# Side-chain changes in a nanobody against a cyanobacterial toxin

The starting design was a 120-residue nanobody (VHH) modelled against a toxin from Cyanophyceae, whose sequence here may represent one domain. All structures and effects on binding came from computation, not experiment.

Target: MAAQRELSPQAQEDLIEIWSYIAQFSEEAADRIIDTIYQKADLLAQSPYMGKERSELHPSLRSFVIEKYVLFYRPIEENGIEVVRVLHGARDIEQLL

Starting nanobody: QVQLQESGGGLVQPGGSLRLSCAASGSLFSEPLMGWYRQTPGNQRELVATITSSGITNYADSLKGRFTISRENAENTVYLQMNSLKPEDTAIYYCKYFYFPRTFKMVGYWGQGTQVTVSS

A model of the two together, with the target as the first chain:
Amino acid sequence: MAAQRELSPQAQEDLIEIWSYIAQFSEEAADRIIDTIYQKADLLAQSPYMGKERSELHPSLRSFVIEKYVLFYRPIEENGIEVVRVLHGARDIEQLL
Amino acid sequence: QVQLQESGGGLVQPGGSLRLSCAASGSLFSEPLMGWYRQTPGNQRELVATITSSGITNYADSLKGRFTISRENAENTVYLQMNSLKPEDTAIYYCKYFYFPRTFKMVGYWGQGTQVTVSS
Repeated sequence: MAAQRELSPQAQEDLIEIWSYIAQFSEEAADRIIDTIYQKADLLAQSPYMGKERSELHPSLRSFVIEKYVLFYRPIEENGIEVVRVLHGARDIEQLL
Repeated sequence: QVQLQESGGGLVQPGGSLRLSCAASGSLFSEPLMGWYRQTPGNQRELVATITSSGITNYADSLKGRFTISRENAENTVYLQMNSLKPEDTAIYYCKYFYFPRTFKMVGYWGQGTQVTVSS
């Protein structure tokens, strides 16, 4: 039984921006990072509490580092996660959440 | 199922200009990424430019300054304005339509391509 992994509308836009930014230099690298993000999100869906608790930012929010990016997510009821944002780790995360 | 129709290719002299068009139809996603690729004989397709539904553009680093991507959201159409064309821009230019599903991996659809030939 595969756990659900869903992207919020903002997370979908985050992935589009990440892909299109990297792809101007290397489409292969852009594909690789997007695939890695999906792969890690699927792992988190199977173990939703594995990521770092970030309740200081928002209730139920958790985070997980993927290379230079931080994936922000929350567990959802029936075993899974909703990815809330995927942000470059050098950005001011509090202003974007 | 997404279908893409490119147009606007042709033969031009070096230094000339062309404007390519790509119209998307079918079962469209609400916020797609669209873009242009090109392929020269014996090589893999390479990215030229992308544009988001909100108008954010990115260009292949080697091509900045001569090409401009734009879109007409009401008709799901993207354009590539190509100026100061050089013989090395000779290629088949392909439109691509991408989307990032909530639960699946990124998916892409290709057009049939339009030939651009830059020759004196």

Residues are numbered sequentially along each chain, with no antibody numbering scheme. The nanobody lay mainly along a target helix. L33 in CDR1 packed against target I16, W19 and S20, while F98, F100 and M106 in CDR3 also touched W19. N58 in CDR2 hydrogen-bonded to target S20 and Q24. At one end, framework residues Y37 and D61 reached target E27 and Q24, respectively; at the other, CDR3's R102 met the target strand at E6 and L7.

Each variant was made from, and compared with, the working design, meaning the best one so far. Substitutions always refer to the nanobody.

## F100Y and R102K

This CDR3 pair was predicted to leave binding about the same, and was not kept. Y100 still packed against target L15, I16 and I34, but exchanged W19 for Y38 and lost the backbone hydrogen bond to Q12. K102 gave up arginine's salt bridge to target E6 and backbone pairing with L7, making a backbone hydrogen bond to R5 instead. Both substitutions preserved the general chemistry, aromatic and basic, which may explain the tolerance.

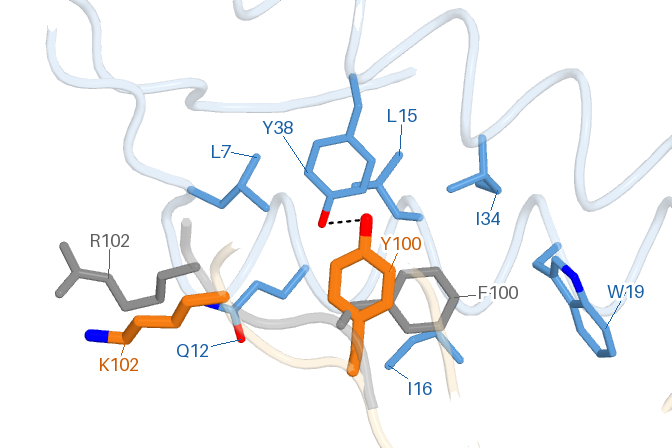
F100Y and R102K near target L7, Q12, L15, I16, W19, I34 and Y38, with old side chains gray, new ones orange and target residues blue. Each close-up shows one of several predicted models, with close polar atoms joined by dashes; the text goes by what most predictions agree on, which may be fewer bonds.

## T50D, R102Y and F104L

The modelled interaction got much weaker. No reliable pose emerged, so the new contacts could not be read. T50 in CDR2 had grazed target W19 and S20, and a charge beside that tryptophan may have been costly to bury. In CDR3, tyrosine could not reproduce R102's salt bridge to target E6, while F104 had only brushed R5 and Y38. The loss could not be assigned to one substitution.

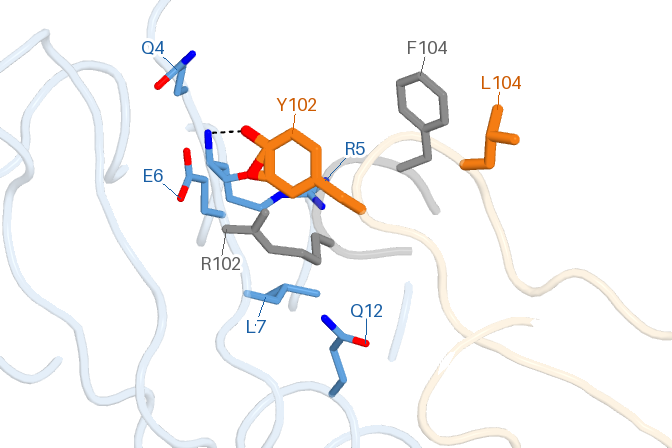
R102Y and F104L with target Q4, R5, E6, L7 and Q12.

## F29Y, E31A and F104T

These substitutions were predicted to be harmless together, but brought no advance. CDR1 position 29 made no lasting target contact with either ring, and T104 skimmed target R5 and Y38 as phenylalanine had. E31A removed a negative charge close to target E13, and the nanobody's T52 gained packing on target I16. Relieving a possible repulsion was not enough in this combination, and the starting design remained the working design.

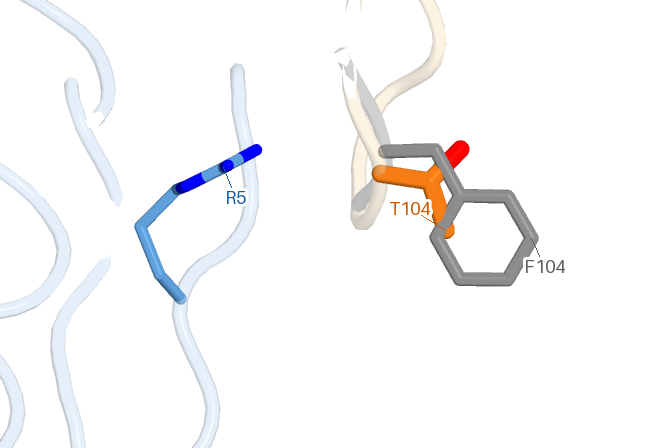
F104T beside target R5.

## L33F, I56K and Y59F

This variant came out behind in the prediction. F33 touched only target I16, where leucine had also reached W19 and S20. In CDR2, K56 turned a faint contact with target E17 into a salt bridge, and position 59 stayed marginal to Q24. The nanobody's N58 and D61 both lost their hydrogen bonds to target Q24, and D61 left F25. The bulkier ring may have shifted the fit, outweighing any benefit from the new charge pair.

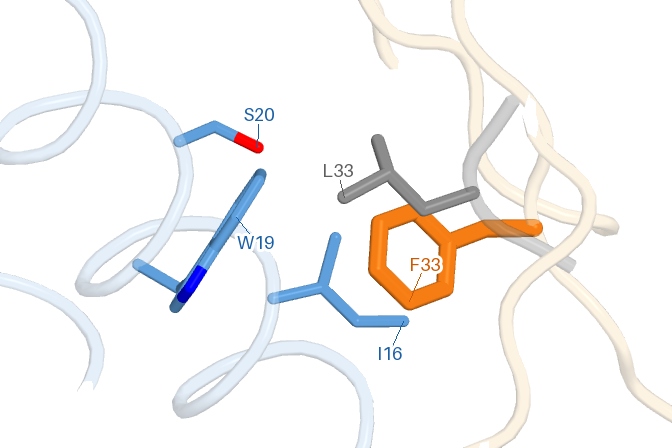
L33F with target I16, W19 and S20.

## T50S, N58R and Y59L

Together, these CDR2 substitutions were predicted to diminish binding severely, and the complex had no dependable pose. T50 and Y59 had made only light contacts, whereas N58 had hydrogen-bonded to target S20 and Q24. A long, charged arginine may have fitted poorly against those neutral polar residues, although the other two changes could also have contributed.

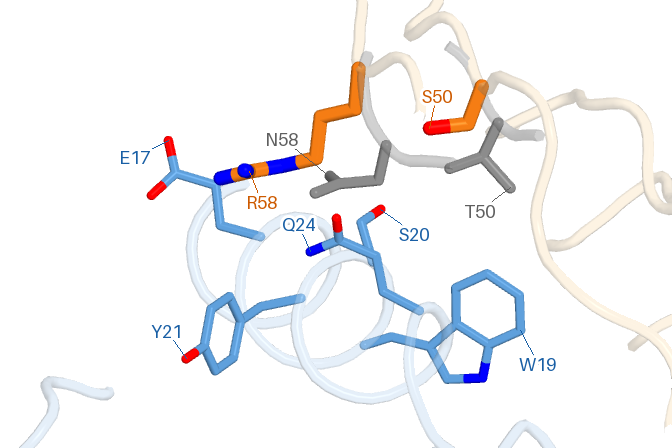
N58R and T50S with target E17, W19, S20, Y21 and Q24.

## R102G

Predicted binding hardly moved with this single substitution, which was not adopted. Glycine lost the salt bridge to target E6 and the backbone pairing with L7, leaving only glancing contact with R5 and L7. The nanobody's F100 also lost its contacts with target Q12 and W19. R102 therefore appeared dispensable here, perhaps because a salt bridge at an interface edge competes with water and contributes little.

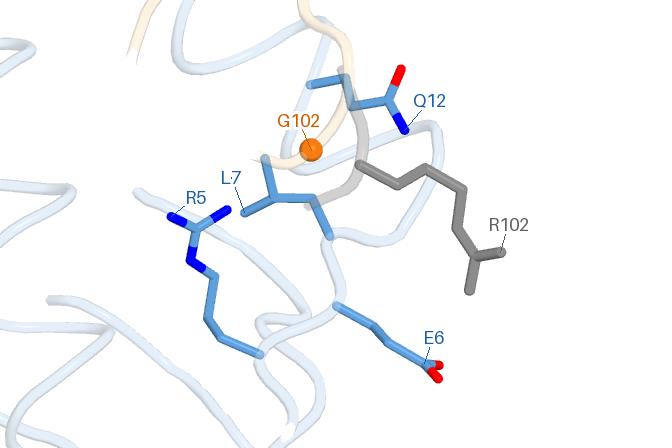
R102G with target R5, E6, L7 and Q12.

## T50H, N58H and K105L

The variant was predicted to bind more weakly. H50 packed against target W19 and hydrogen-bonded to S20, both of which threonine had scarcely reached. H58 kept the hydrogen bond to target S20 and packed against Y21 and Q24, but lost the bond to Q24. In CDR3, L105 loosened lysine's contact with target Y38. With gains alongside losses, the contacts did not clearly explain the decline.

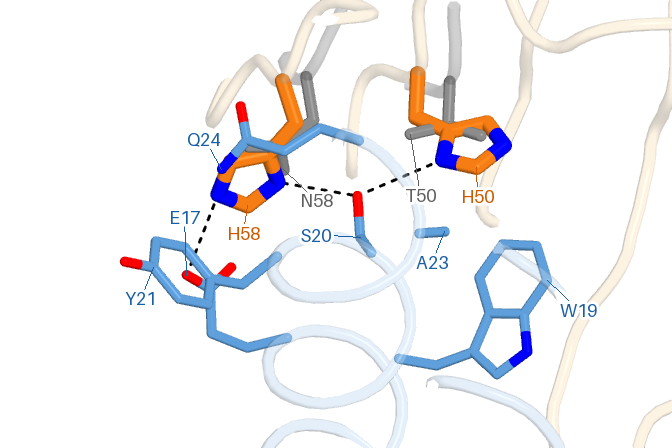
N58H and T50H with target E17, W19, S20, Y21, A23 and Q24.

## P32N

This CDR1 substitution was predicted to be helpful, and it entered the working design. Proline had made no sustained contact, and asparagine only brushed target I16. The gains lay elsewhere in the nanobody: T52 packed against target I16, S54 hydrogen-bonded to E13, and F100 exchanged W19 for Y38. Proline restricts the backbone, so its removal may have let the neighbouring loops settle more favorably against the helix.

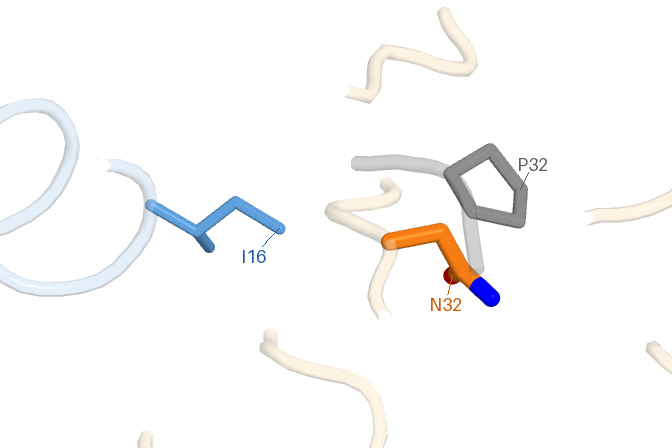
P32N beside target I16.

## F29H

The prediction was essentially unchanged, so the working design kept F29. Histidine, like phenylalanine and tyrosine before it, found no stable partner on the target. The nanobody's F100 lost its backbone hydrogen bond to target Q12 at no evident cost. Position 29 seemed to lie outside the binding surface.

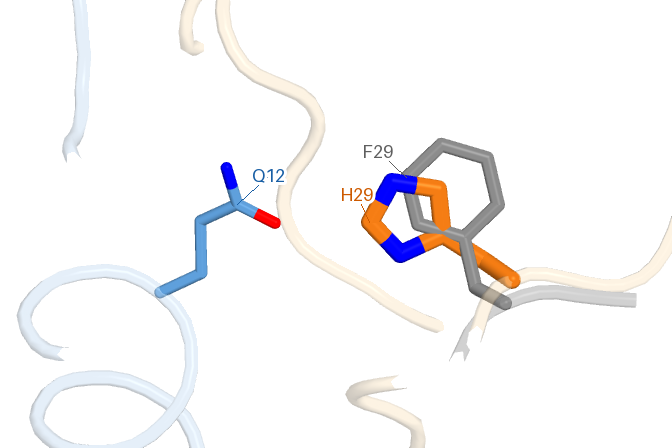
F29H with target Q12.

## N32I, S54G and K105Y

This variant came out level in the prediction and was set aside. I32 grazed target I16 just as asparagine had, consistent with the earlier gain coming from proline's removal. G54 lost the hydrogen bond to target E13, while Y105 packed against target Y38, which lysine now only skimmed. The two changes may have cancelled, or both may have been minor.

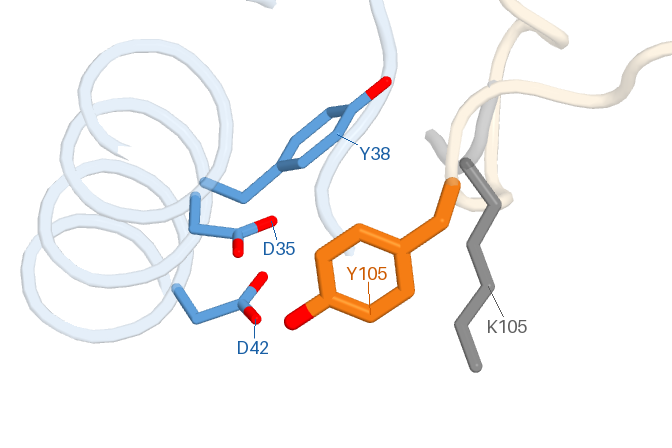
K105Y with target D35, Y38 and D42.

## T52V and N58D

With these CDR2 substitutions, the modelled interaction became far weaker. V52 still packed against target I16, and D58 still hydrogen-bonded to S20 and Q24, although it lost packing on Q24. The nanobody's T50 even gained a hydrogen bond to target S20. So little contact change did not explain so large a loss. One possibility was that aspartate brought an unfavorable charge toward a helix already bearing E13 and E17, but T52V was not tested separately.

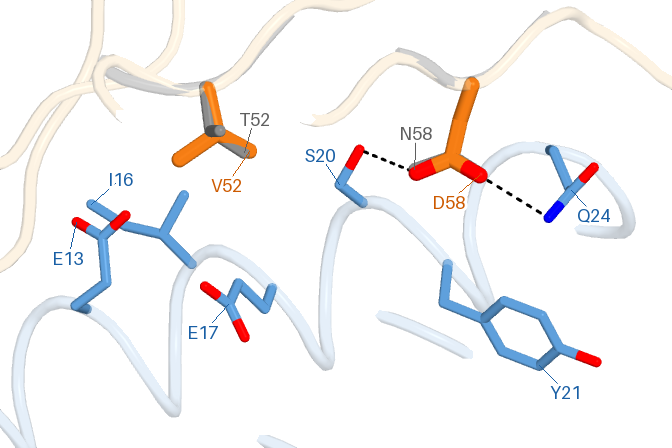
N58D and T52V with target E13, I16, E17, S20, Y21 and Q24.

## L33Y, T50L and I56E

The combination was predicted to be very harmful and yielded no trustworthy pose. L33 had packed against target I16, W19 and S20, with T50 lying lightly against the last two, so enlarging both may have crowded that surface. I56 had packed against target E17, where a glutamate would be expected to meet repulsion. Without a pose, these explanations remained tentative.

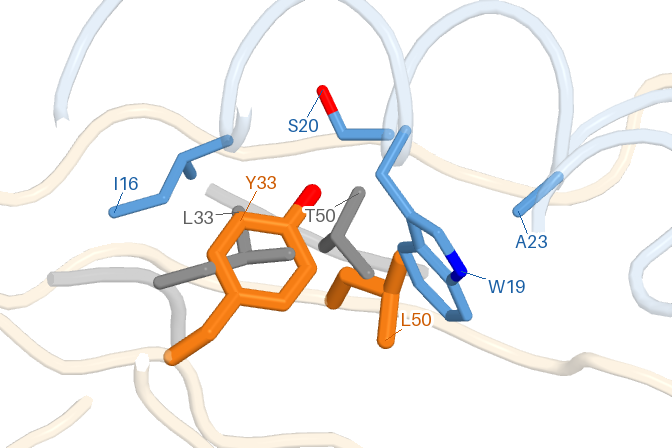
L33Y and T50L with target I16, W19, S20 and A23.

## L33V

Valine alone was predicted to diminish binding. It kept contact with target I16 but no longer reached W19 or S20. In CDR2, S54 lost its hydrogen bond to target E13, and N58 lost those to S20 and Q24. The nanobody's T50 and F100 gained packing on target W19, and its K96 formed a salt bridge to E27, yet these did not compensate. Since variants with larger rings here had also fallen behind, leucine's size and shape seemed to suit the site.

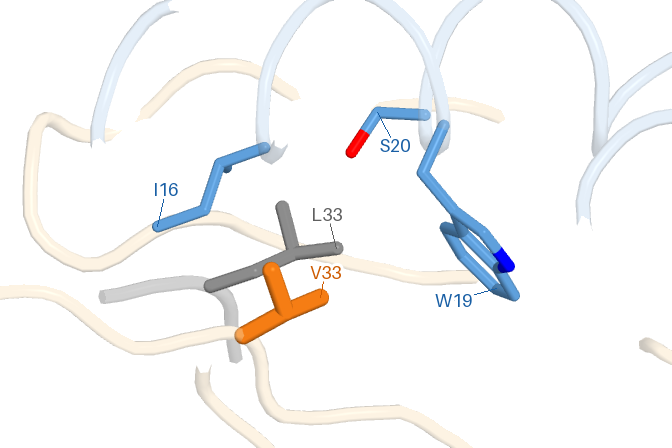
L33V with target I16, W19 and S20.

## I56R and P101T

This variant was predicted to bind more tightly and became the working design. R56 preserved packing against target E17 and added a salt bridge, matching the helix's negative charge. T101, like proline, only brushed target L7 and Q12, but CDR3 contacts shifted: F104 gained target L15 and I37, M106 moved from W19 to I34, and F100 left Y38. Charge pairing and a freer loop could both have helped. Lysine had made the same bridge in a variant that fell behind, so the bridge alone guaranteed nothing.

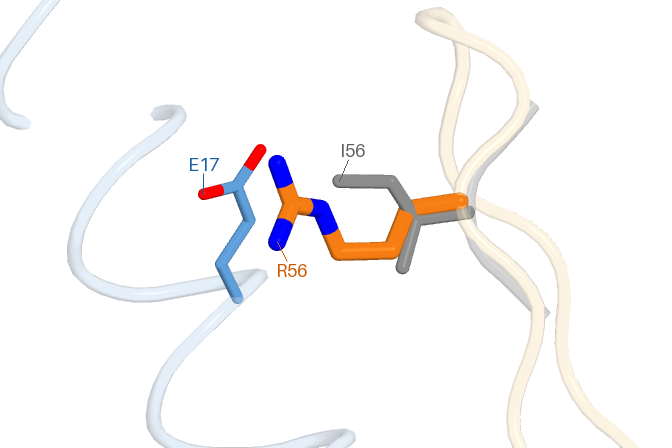
I56R beside target E17.

## N58Y, F98M and T103G

These substitutions were predicted to boost binding, and all three were carried forward. Y58 exchanged hydrogen bonds to target S20 and Q24 for one to E17, while packing against S20, Y21 and Q24. Its ring could cover the helix surface while its hydroxyl reached the acid. In CDR3, M98 retained contact with target W19, and G103 remained marginal to R5.

Elsewhere in the nanobody, Y59 gained a backbone hydrogen bond to target Q24 and L47 moved from A23 to W19, while L33 left S20 and M106 left I34. Y58 showed the clearest local change, but its contribution was not isolated.

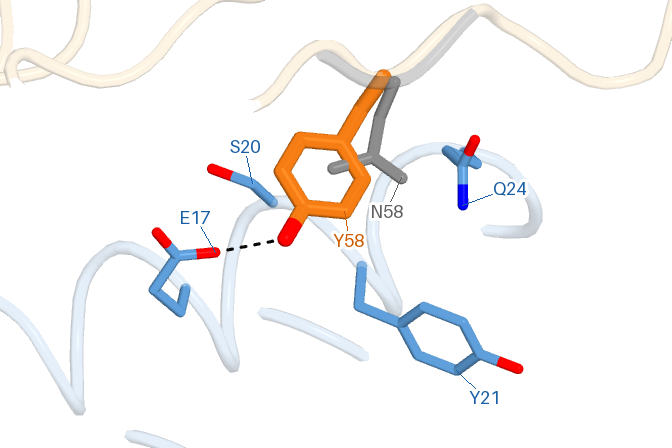
N58Y with target E17, S20, Y21 and Q24.

## E31W, S54R and Y58M

This variant came out far behind in the prediction. W31 packed against target Q12 instead of P9 and E13. R54 touched target E13 but formed no salt bridge, and lost serine's hydrogen bonds to E13 and E17. M58 kept target S20 and Y21 but lost E17 and Q24. The nanobody's L47, R56 and Y59 also lost contacts. Disruption of the network around target E17 was a plausible cause.

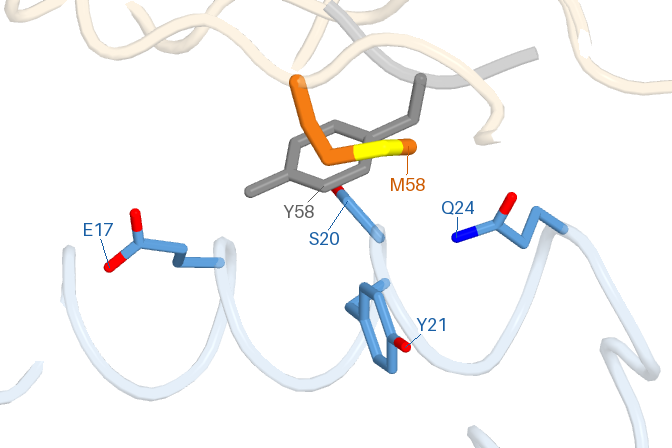
Y58M with target E17, S20, Y21 and Q24.

## The final design and what the target wants

The best design carried P32N, I56R, N58Y, F98M, P101T and T103G. It had a confidently modelled interface and was predicted to bind much more tightly than the start.

Final nanobody: QVQLQESGGGLVQPGGSLRLSCAASGSLFSENLMGWYRQTPGNQRELVATITSSGRTYYADSLKGRFTISRENAENTVYLQMNSLKPEDTAIYYCKYMYFTRGFKMVGYWGQGTQVTVSS

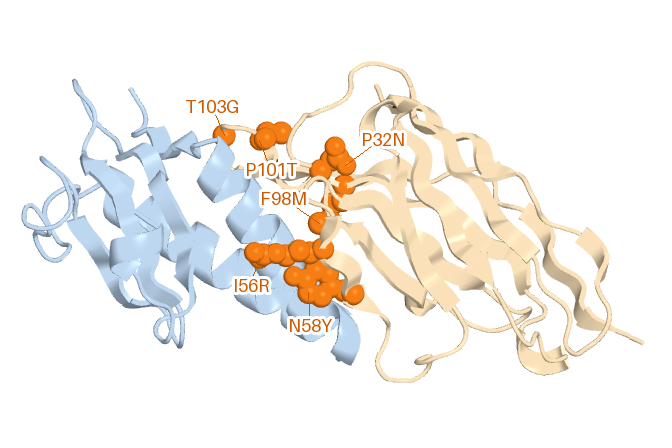
The final complex, with the target pale blue, the nanobody pale orange and side chains that differ from the start as orange spheres.

The predictions favored hydrophobic cover of target I16 and W19, with leucine at nanobody position 33 supported by L47, T52 and M98. In CDR3, aromatic F100 and F104 covered the patch around target L15, I34 and I37. Framework Y37 and D61 held target E27 and Q24, though neither was varied.

Target E13 and E17 were best met by hydrogen-bond donors and a well-placed positive charge: nanobody S53, S54, R56 and Y58, the last also packing along target S20, Y21 and Q24. Designs without proline at nanobody positions 32 and 101 were favored, while position 29 and the R102 salt bridge seemed to matter little.

The predictions argued against resizing the nanobody's L33, adding acidic residues to CDR2, or replacing T50. Only L33V among these was tested alone, so the other cautions are less certain.